# Tuning a minibinder for adenylate kinase

The target was bacterial adenylate kinase.

Target sequence: MSSTVYKVFFFGPQGSGKGTQAELLAKRLNVPAFGMGQLCREAIASQSEMGKEIDAVVKRGELVSDHIAAELFRQRLQRPDTAHGYIMDGYPRNASQAQAFTFDTPTHVVVIEIPEEESVRRLSVRLTCDRCSKVYAMKEGFQVGNACECEGKLFQRSDDTPAAIEKRLEIYEHDTKPIIDRYAKAGIVYRIDGVGTVKTIERRIAKAIGLRSKK

Starting minibinder: SSLAERFIGLSPDEFGAAYRELASQIKDPAERENLRRRLRGIAFFFYINGDDAKADAIIKKIDQ

Backbone model:
């Protein structure tokens, strides 16, 4: 095991493939990867007092507060599997979340970049498994209702319409990019061309953050 | 982590001195670079809270 500890925060617009790349890097580094949505779901399932509060907020159609989000992350970092590093996917997303995040720092901020029109194209054909959340594409011969390899069913998210996609991209531009710019001023941002195969992008990330190539 | 909490409260001069002491104990250049990245991440706290002067001073101390 390398003595170097990697704490990698992934950023990128919807459709950039950042979740896939976060999983691949986590497997390579043998560290956990998580995002705020996953942490919320786990807290709800645990039936803790905070989990019950999160459940109530989500059932009302509201967002969890930045304080709750930070506390979920802080608690996750107390678990021993993060002792040698971790990957955080899509947090912090705005200035309030960034200001609440005072208990750790990333070593690397990986930003996967794609043109807006590529994001729209990818999301317009995206299918998601309702059980394991694995992503498929209609262009690969899949369609709504097909079975995932985990036996869940493929569906198209209701927010993958062109108008909803464009709105989410605008929010990313206004809320998240300024956070990335501040990490860039700190000198720990690595911008990755997200156009290419999954393997090509994986190699670009590994090279950027100083991992040796596999042979 | 405890490293971030320890360093956040330091003045830029104290920050630089603490960094140099820790870095002098690390022989592996990759480990030294990882320490630098971690401490540069602390400057982010100051950037996001509008204290760019302190953030810039910290970066300068780390880059020496």

Every structure and binding effect described here was computed rather than measured.

## Step 1: A4P, E21K and F45Q

The starting design served as the first template. Its F45 rested on target T102, A4 grazed target T105, and E21 had no steady partner. The predicted effect of A4P, E21K and F45Q was much weaker binding. The variant could not be placed reliably on the target. Making position 45 polar may have cost a useful nonpolar contact.

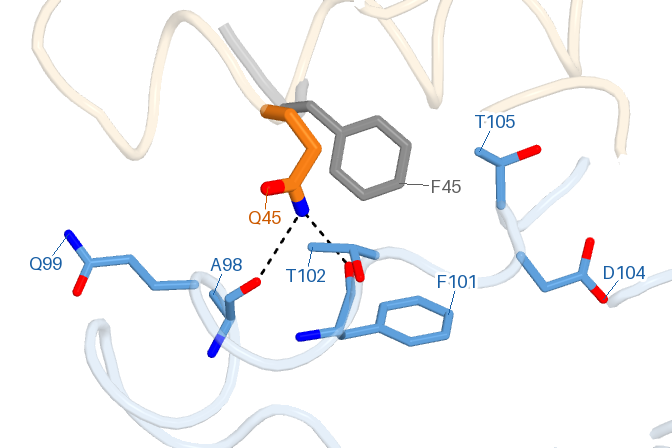
F45Q near target T102 and T105, with the old side chain gray, the new one orange and target residues blue. The close-ups each come from a single predicted structure, whose polar contacts are dashed; a bond that most other predictions lack is treated as absent in the text.

## Step 2: A30S, R38Q and R40V

Binder A30 brushed target T4. R38 formed a salt bridge with target D104 and a backbone hydrogen bond to T105, but sat near the positive K7. R40 lay against target A186 and I188, hydrogen bonding to the A186 backbone. Under A30S, R38Q and R40V, predicted affinity fell steeply. No dependable pose emerged, perhaps because glutamine cannot form the salt bridge and valine's side chain cannot hydrogen bond.

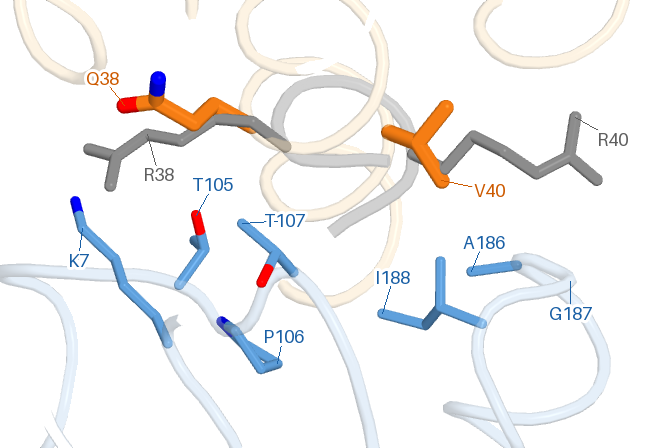
R38Q and R40V with target K7, T105, A186 and I188.

## Step 3: S1H, F44P and F45M

Binder S1 paired backbone to backbone with target F103. F44 nestled among target A98, I179, R182 and Y183, while F45 met T102. The variant with S1H, F44P and F45M was predicted to associate far less readily than the template. Its position was unresolved. Proline is the natural suspect, since it removes the ring and tends to disrupt a helix.

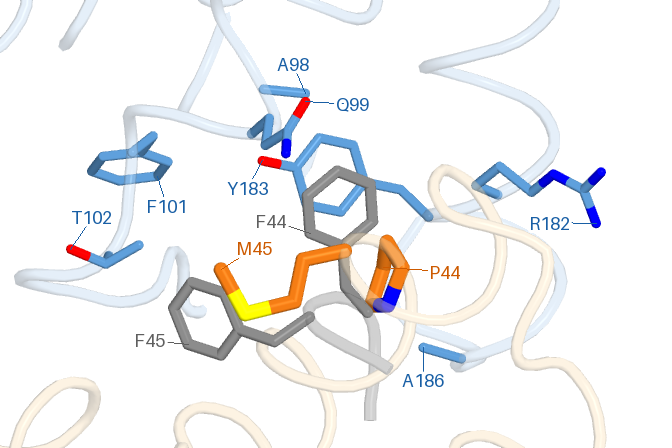
F44P and F45M beside target A98, T102, R182 and Y183.

## Step 4: S1F and Y47F

S1F changed the binder residue paired with target F103, and Y47F removed the hydroxyl from a ring lying along target R182, K185 and A186. Relative to the template, modelled binding deteriorated sharply. No trustworthy complex formed. The old contacts do not explain this, as neither involved a side-chain hydrogen bond.

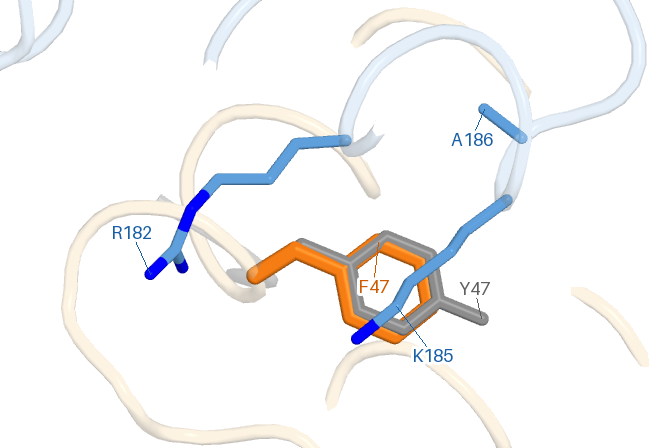
Y47F next to target R182, K185 and A186.

## Step 5: A4P, D28S and R37L

Binder A4 and D28 only skimmed target T105 and S3, respectively. R37 reached across target T107, H108, I188 and Y190, hydrogen bonding to the last. What A4P, D28S and R37L did to predicted binding was strengthen it, and this became the template.

P4 now leaned on target D104, S28 had no lasting contact, and L37 kept T107 and I188. Leucine may suit those partly nonpolar neighbors well enough to offset the lost hydrogen bond, though no mutation here can take sole credit.

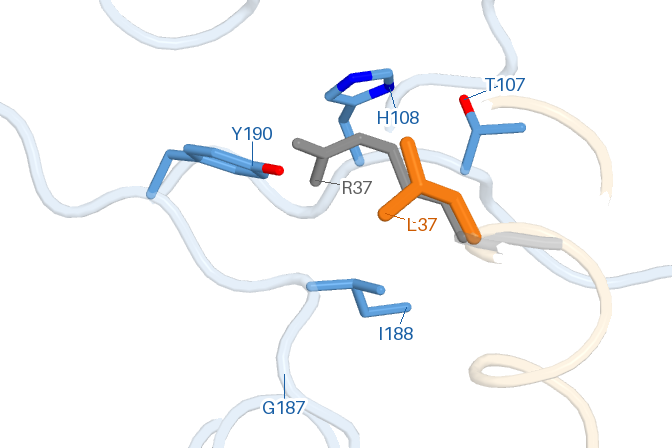
R37L among target T107, H108, I188 and Y190.

## Step 6: I8Q, R40H and Y47W

Binder I8 grazed target T102, R40 hydrogen bonded to the target's A186 backbone, and Y47 covered target R182, K185 and A186. The computed effect of I8Q, R40H and Y47W was far weaker binding. The variant found no convincing pose. Histidine may have been too short to replace arginine, or tryptophan too bulky for this surface.

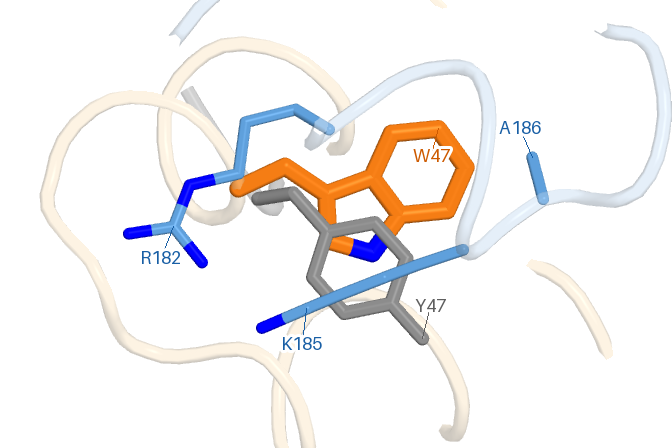
Y47W against target R182, K185 and A186.

## Step 7: P4A and F45I

Binder P4 touched target D104, and F45 touched target T102. Under P4A and F45I, computed affinity dropped a long way. The binding mode became uncertain. Alanine had been tolerated in the starting design, so suspicion falls on isoleucine, which is nonpolar but lacks a flat ring.

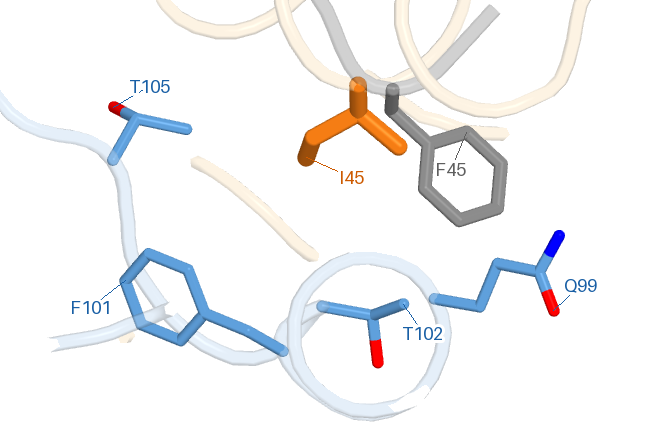
F45I near target Q99, F101, T102 and T105.

## Step 8: F44V and I59D

Binder F44 filled the patch formed by target A98, I179, R182 and Y183, and I59 lightly met target A186. With F44V and I59D, the binder was predicted to associate much less readily.

The pose shifted. V44 touched target T105, Y183, A186 and I188, and D59 had no steady partner. Binder E5 gained a hydrogen bond to target T102, but N34 lost its bond to the target's V5 backbone. Valine was probably too small to hold the original arrangement, though the new charge at 59 may have contributed.

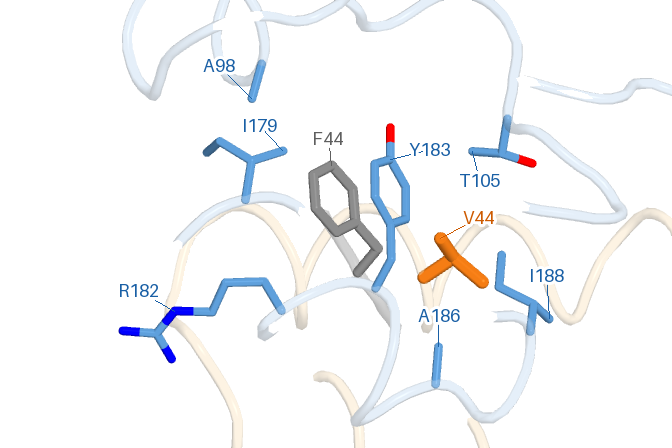
F44V with target A98, I179, R182, Y183 and I188.

## Step 9: R38L, R40S and F44W

Binder R38 lay by target K7, T105 and T107, R40 bonded to the target's A186 backbone, and F44 occupied its patch by target Y183. With R38L, R40S and F44W, predicted binding deteriorated badly. No pose was reliable. Tryptophan may have overfilled the patch, and serine probably could not reach as far as arginine.

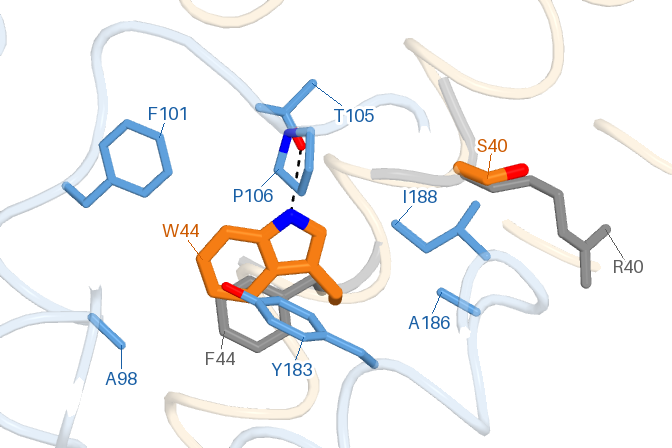
F44W and R40S near target A98, Y183, A186 and I188.

## Step 10: I48V and N49K

Binder I48 contacted target A95, A98 and Q99, with a backbone hydrogen bond to Q99, which N49 also brushed. I48V and N49K greatly weakened modelled binding. The complex was left ill defined. Valine may have covered the alanines less well, and lysine added positive charge in the region of target R182.

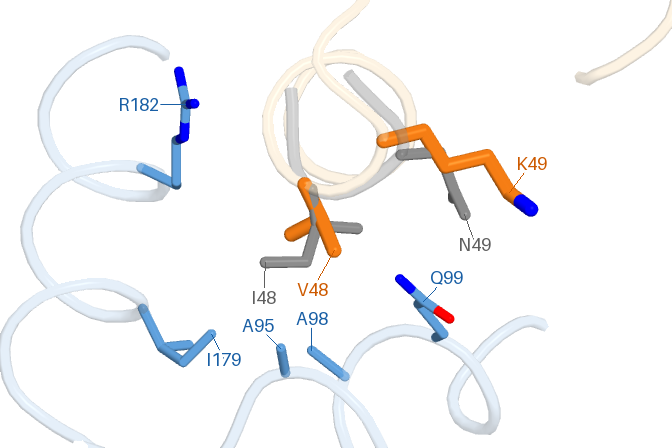
I48V and N49K beside target A95, A98, Q99 and R182.

## Step 11: L37F and Y47M

Binder L37 sat against target T107 and I188, and Y47 against target R182, K185 and A186. The modelled effect of L37F and Y47M was much weaker binding. No credible placement was found. Position 47 may depend specifically on tyrosine, but its replacements always came with other changes, here a rigid ring at 37.

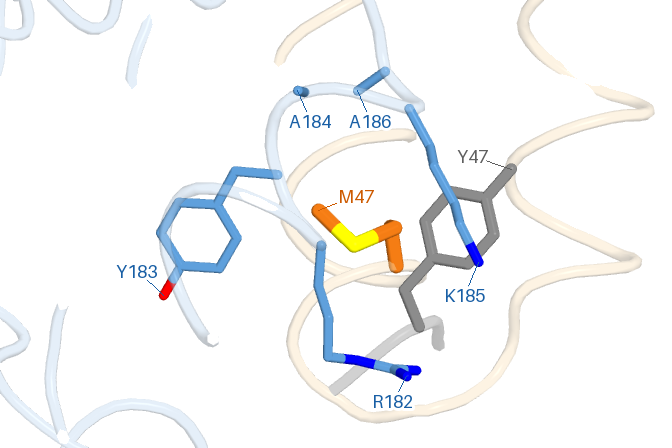
Y47M alongside target R182, K185 and A186.

## Step 12: P4L

Binder P4, in the first helix, rested against target D104. Under P4L, predicted affinity moved upward, and the variant became the template.

L4 reached target F103, a plausible hydrophobic partner. Binder R38 lost its backbone bond to target T105 but also moved away from the like-charged K7, while L37 let go of target T107. The gain belongs to this lone mutation, probably through the new nonpolar contact and perhaps reduced repulsion.

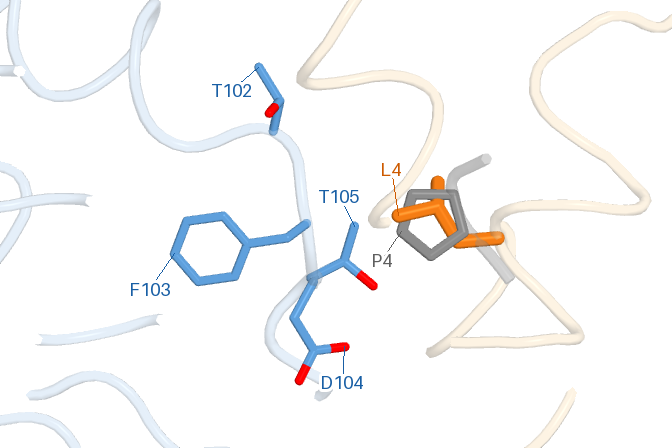
P4L beside target F103 and D104.

## Step 13: N34S, L37R and D56E

Binder N34 touched target T4 and V5 and hydrogen bonded to the V5 backbone. L37 now met target H108, and D56 grazed target K185. The variant with N34S, L37R and D56E was predicted to associate far less readily.

S34 kept only the hydrogen bond, R37 regained its bond to target Y190, and E56 had no stable contact. Binder Y47 and I59 lost target A186, and R38 returned toward target K7. The restored bond apparently could not outweigh the lost packing and renewed repulsion.

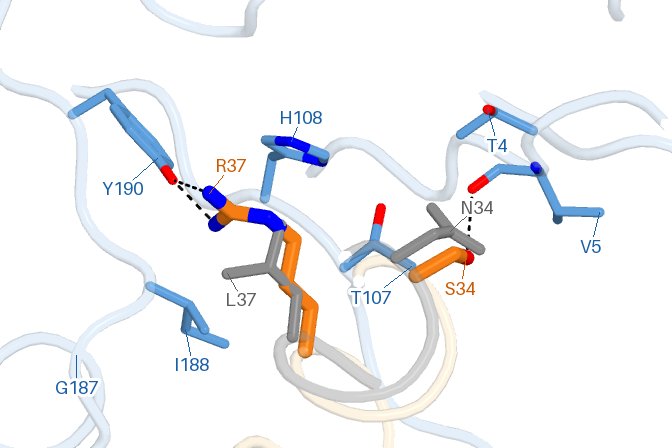
L37R and N34S with target T4, V5, H108 and Y190.

## Step 14: S2T and L4P

Binder S2 had no steady partner, while L4 lay against target F103. With S2T and L4P, computed binding deteriorated relative to the template.

T2 made no lasting contact, and P4 fell back to target D104. Binder F45 lost target T105, and R38 again approached target K7. This largely reversed step 12, supporting leucine as the better fit.

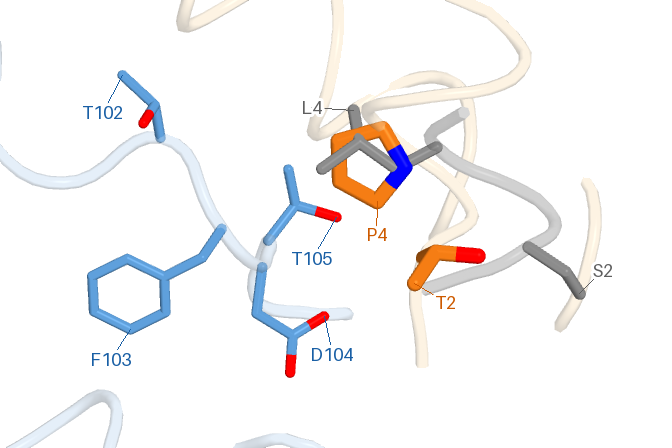
L4P and S2T near target F103, D104 and T105.

## Step 15: S2T and R38H

Binder S2 was still without a partner, and R38 touched only target T107. S2T and R38H strengthened predicted binding, and both entered the template.

H38 fitted against target K7, T105 and T107, hydrogen bonding to D104 and the T105 backbone. Binder S1 regained its backbone pairing with target F103. Compact and mostly neutral, histidine can plausibly make these bonds without repelling K7. T2 stayed out of contact, so R38H is the likelier cause, though it was never tried alone.

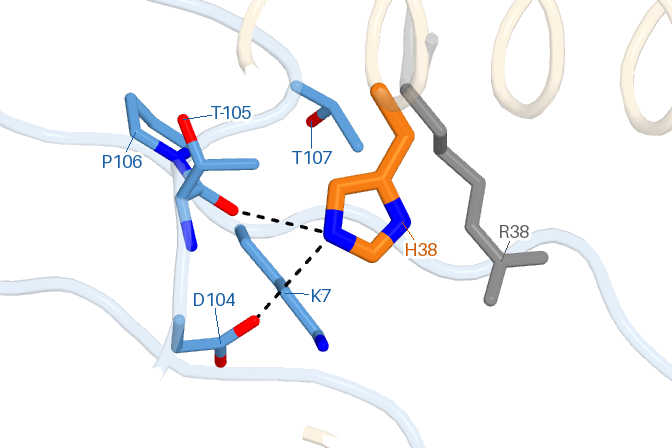
R38H among target K7, D104, T105 and T107.

## Step 16: L4N, I26W and A43L

Binder L4 contacted target F103 and D104, I26 had no regular partner, and A43 skimmed target A186. The predicted effect of L4N, I26W and A43L was far weaker binding.

N4 hydrogen bonded to the target backbone at T102 and D104 but gave up F103. W26 found no partner, L43 still only skimmed A186, and binder L37 lost target H108 and I188. The new polar bonds seemingly did not repay the lost nonpolar contact, although the bulkier side chains could also have disturbed the binder.

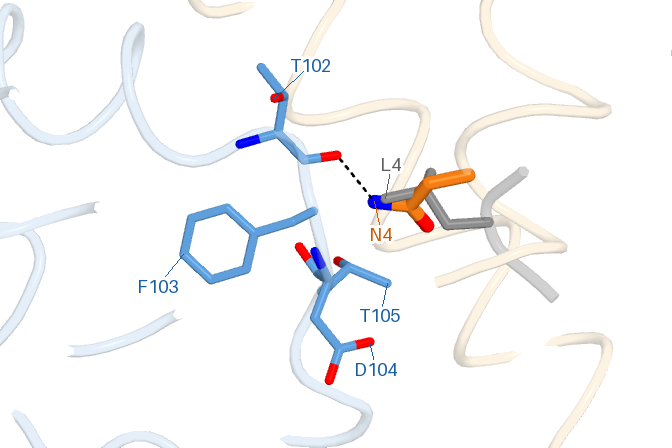
L4N beside target T102, F103 and D104.

## What this target wants

The best design came from step 15. It carried S2T, A4L, D28S, R37L and R38H, and was predicted to bind far better than the start.

Final minibinder: STLLERFIGLSPDEFGAAYRELASQIKSPAERENLRLHLRGIAFFFYINGDDAKADAIIKKIDQ

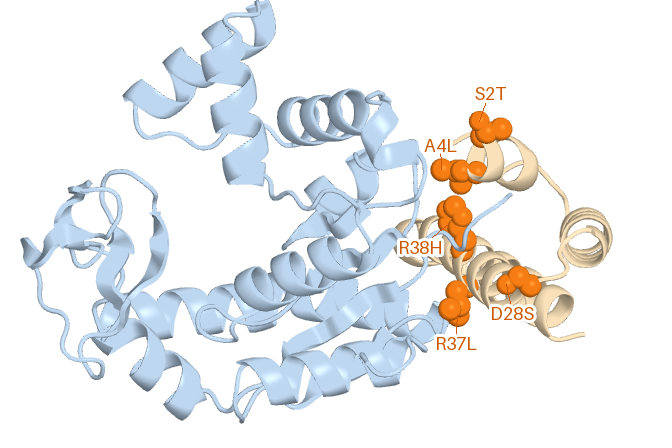
The whole final complex, with the target pale blue, the binder pale orange and side chains that differ from the start as orange spheres.

The binder's third helix carried most of the interface. At one end, the predictions favor keeping F44 in the target's A98, I179, R182 and Y183 patch, F45 over T102 and T105, Y47 along R182 to A186, and I48 by A98 and Q99. Further along, they favor leucine at 37 against target T107 and I188, and histidine at 38 between target K7 and D104. In the first helix, they favor leucine at 4 to reach target F103, the only gain traced to a single mutation.

Polar support came from binder N34 and R40, bonded to the target backbone at V5 and A186, and from D52's salt bridge with target K185. The predictions argue against positive charge near target K7, trading nonpolar contact for hydrogen bonds at 4 or 37, and altering binder positions 40, 44, 45, 47 or 48. Those positions were only changed in combination, so the case for each remains an inference.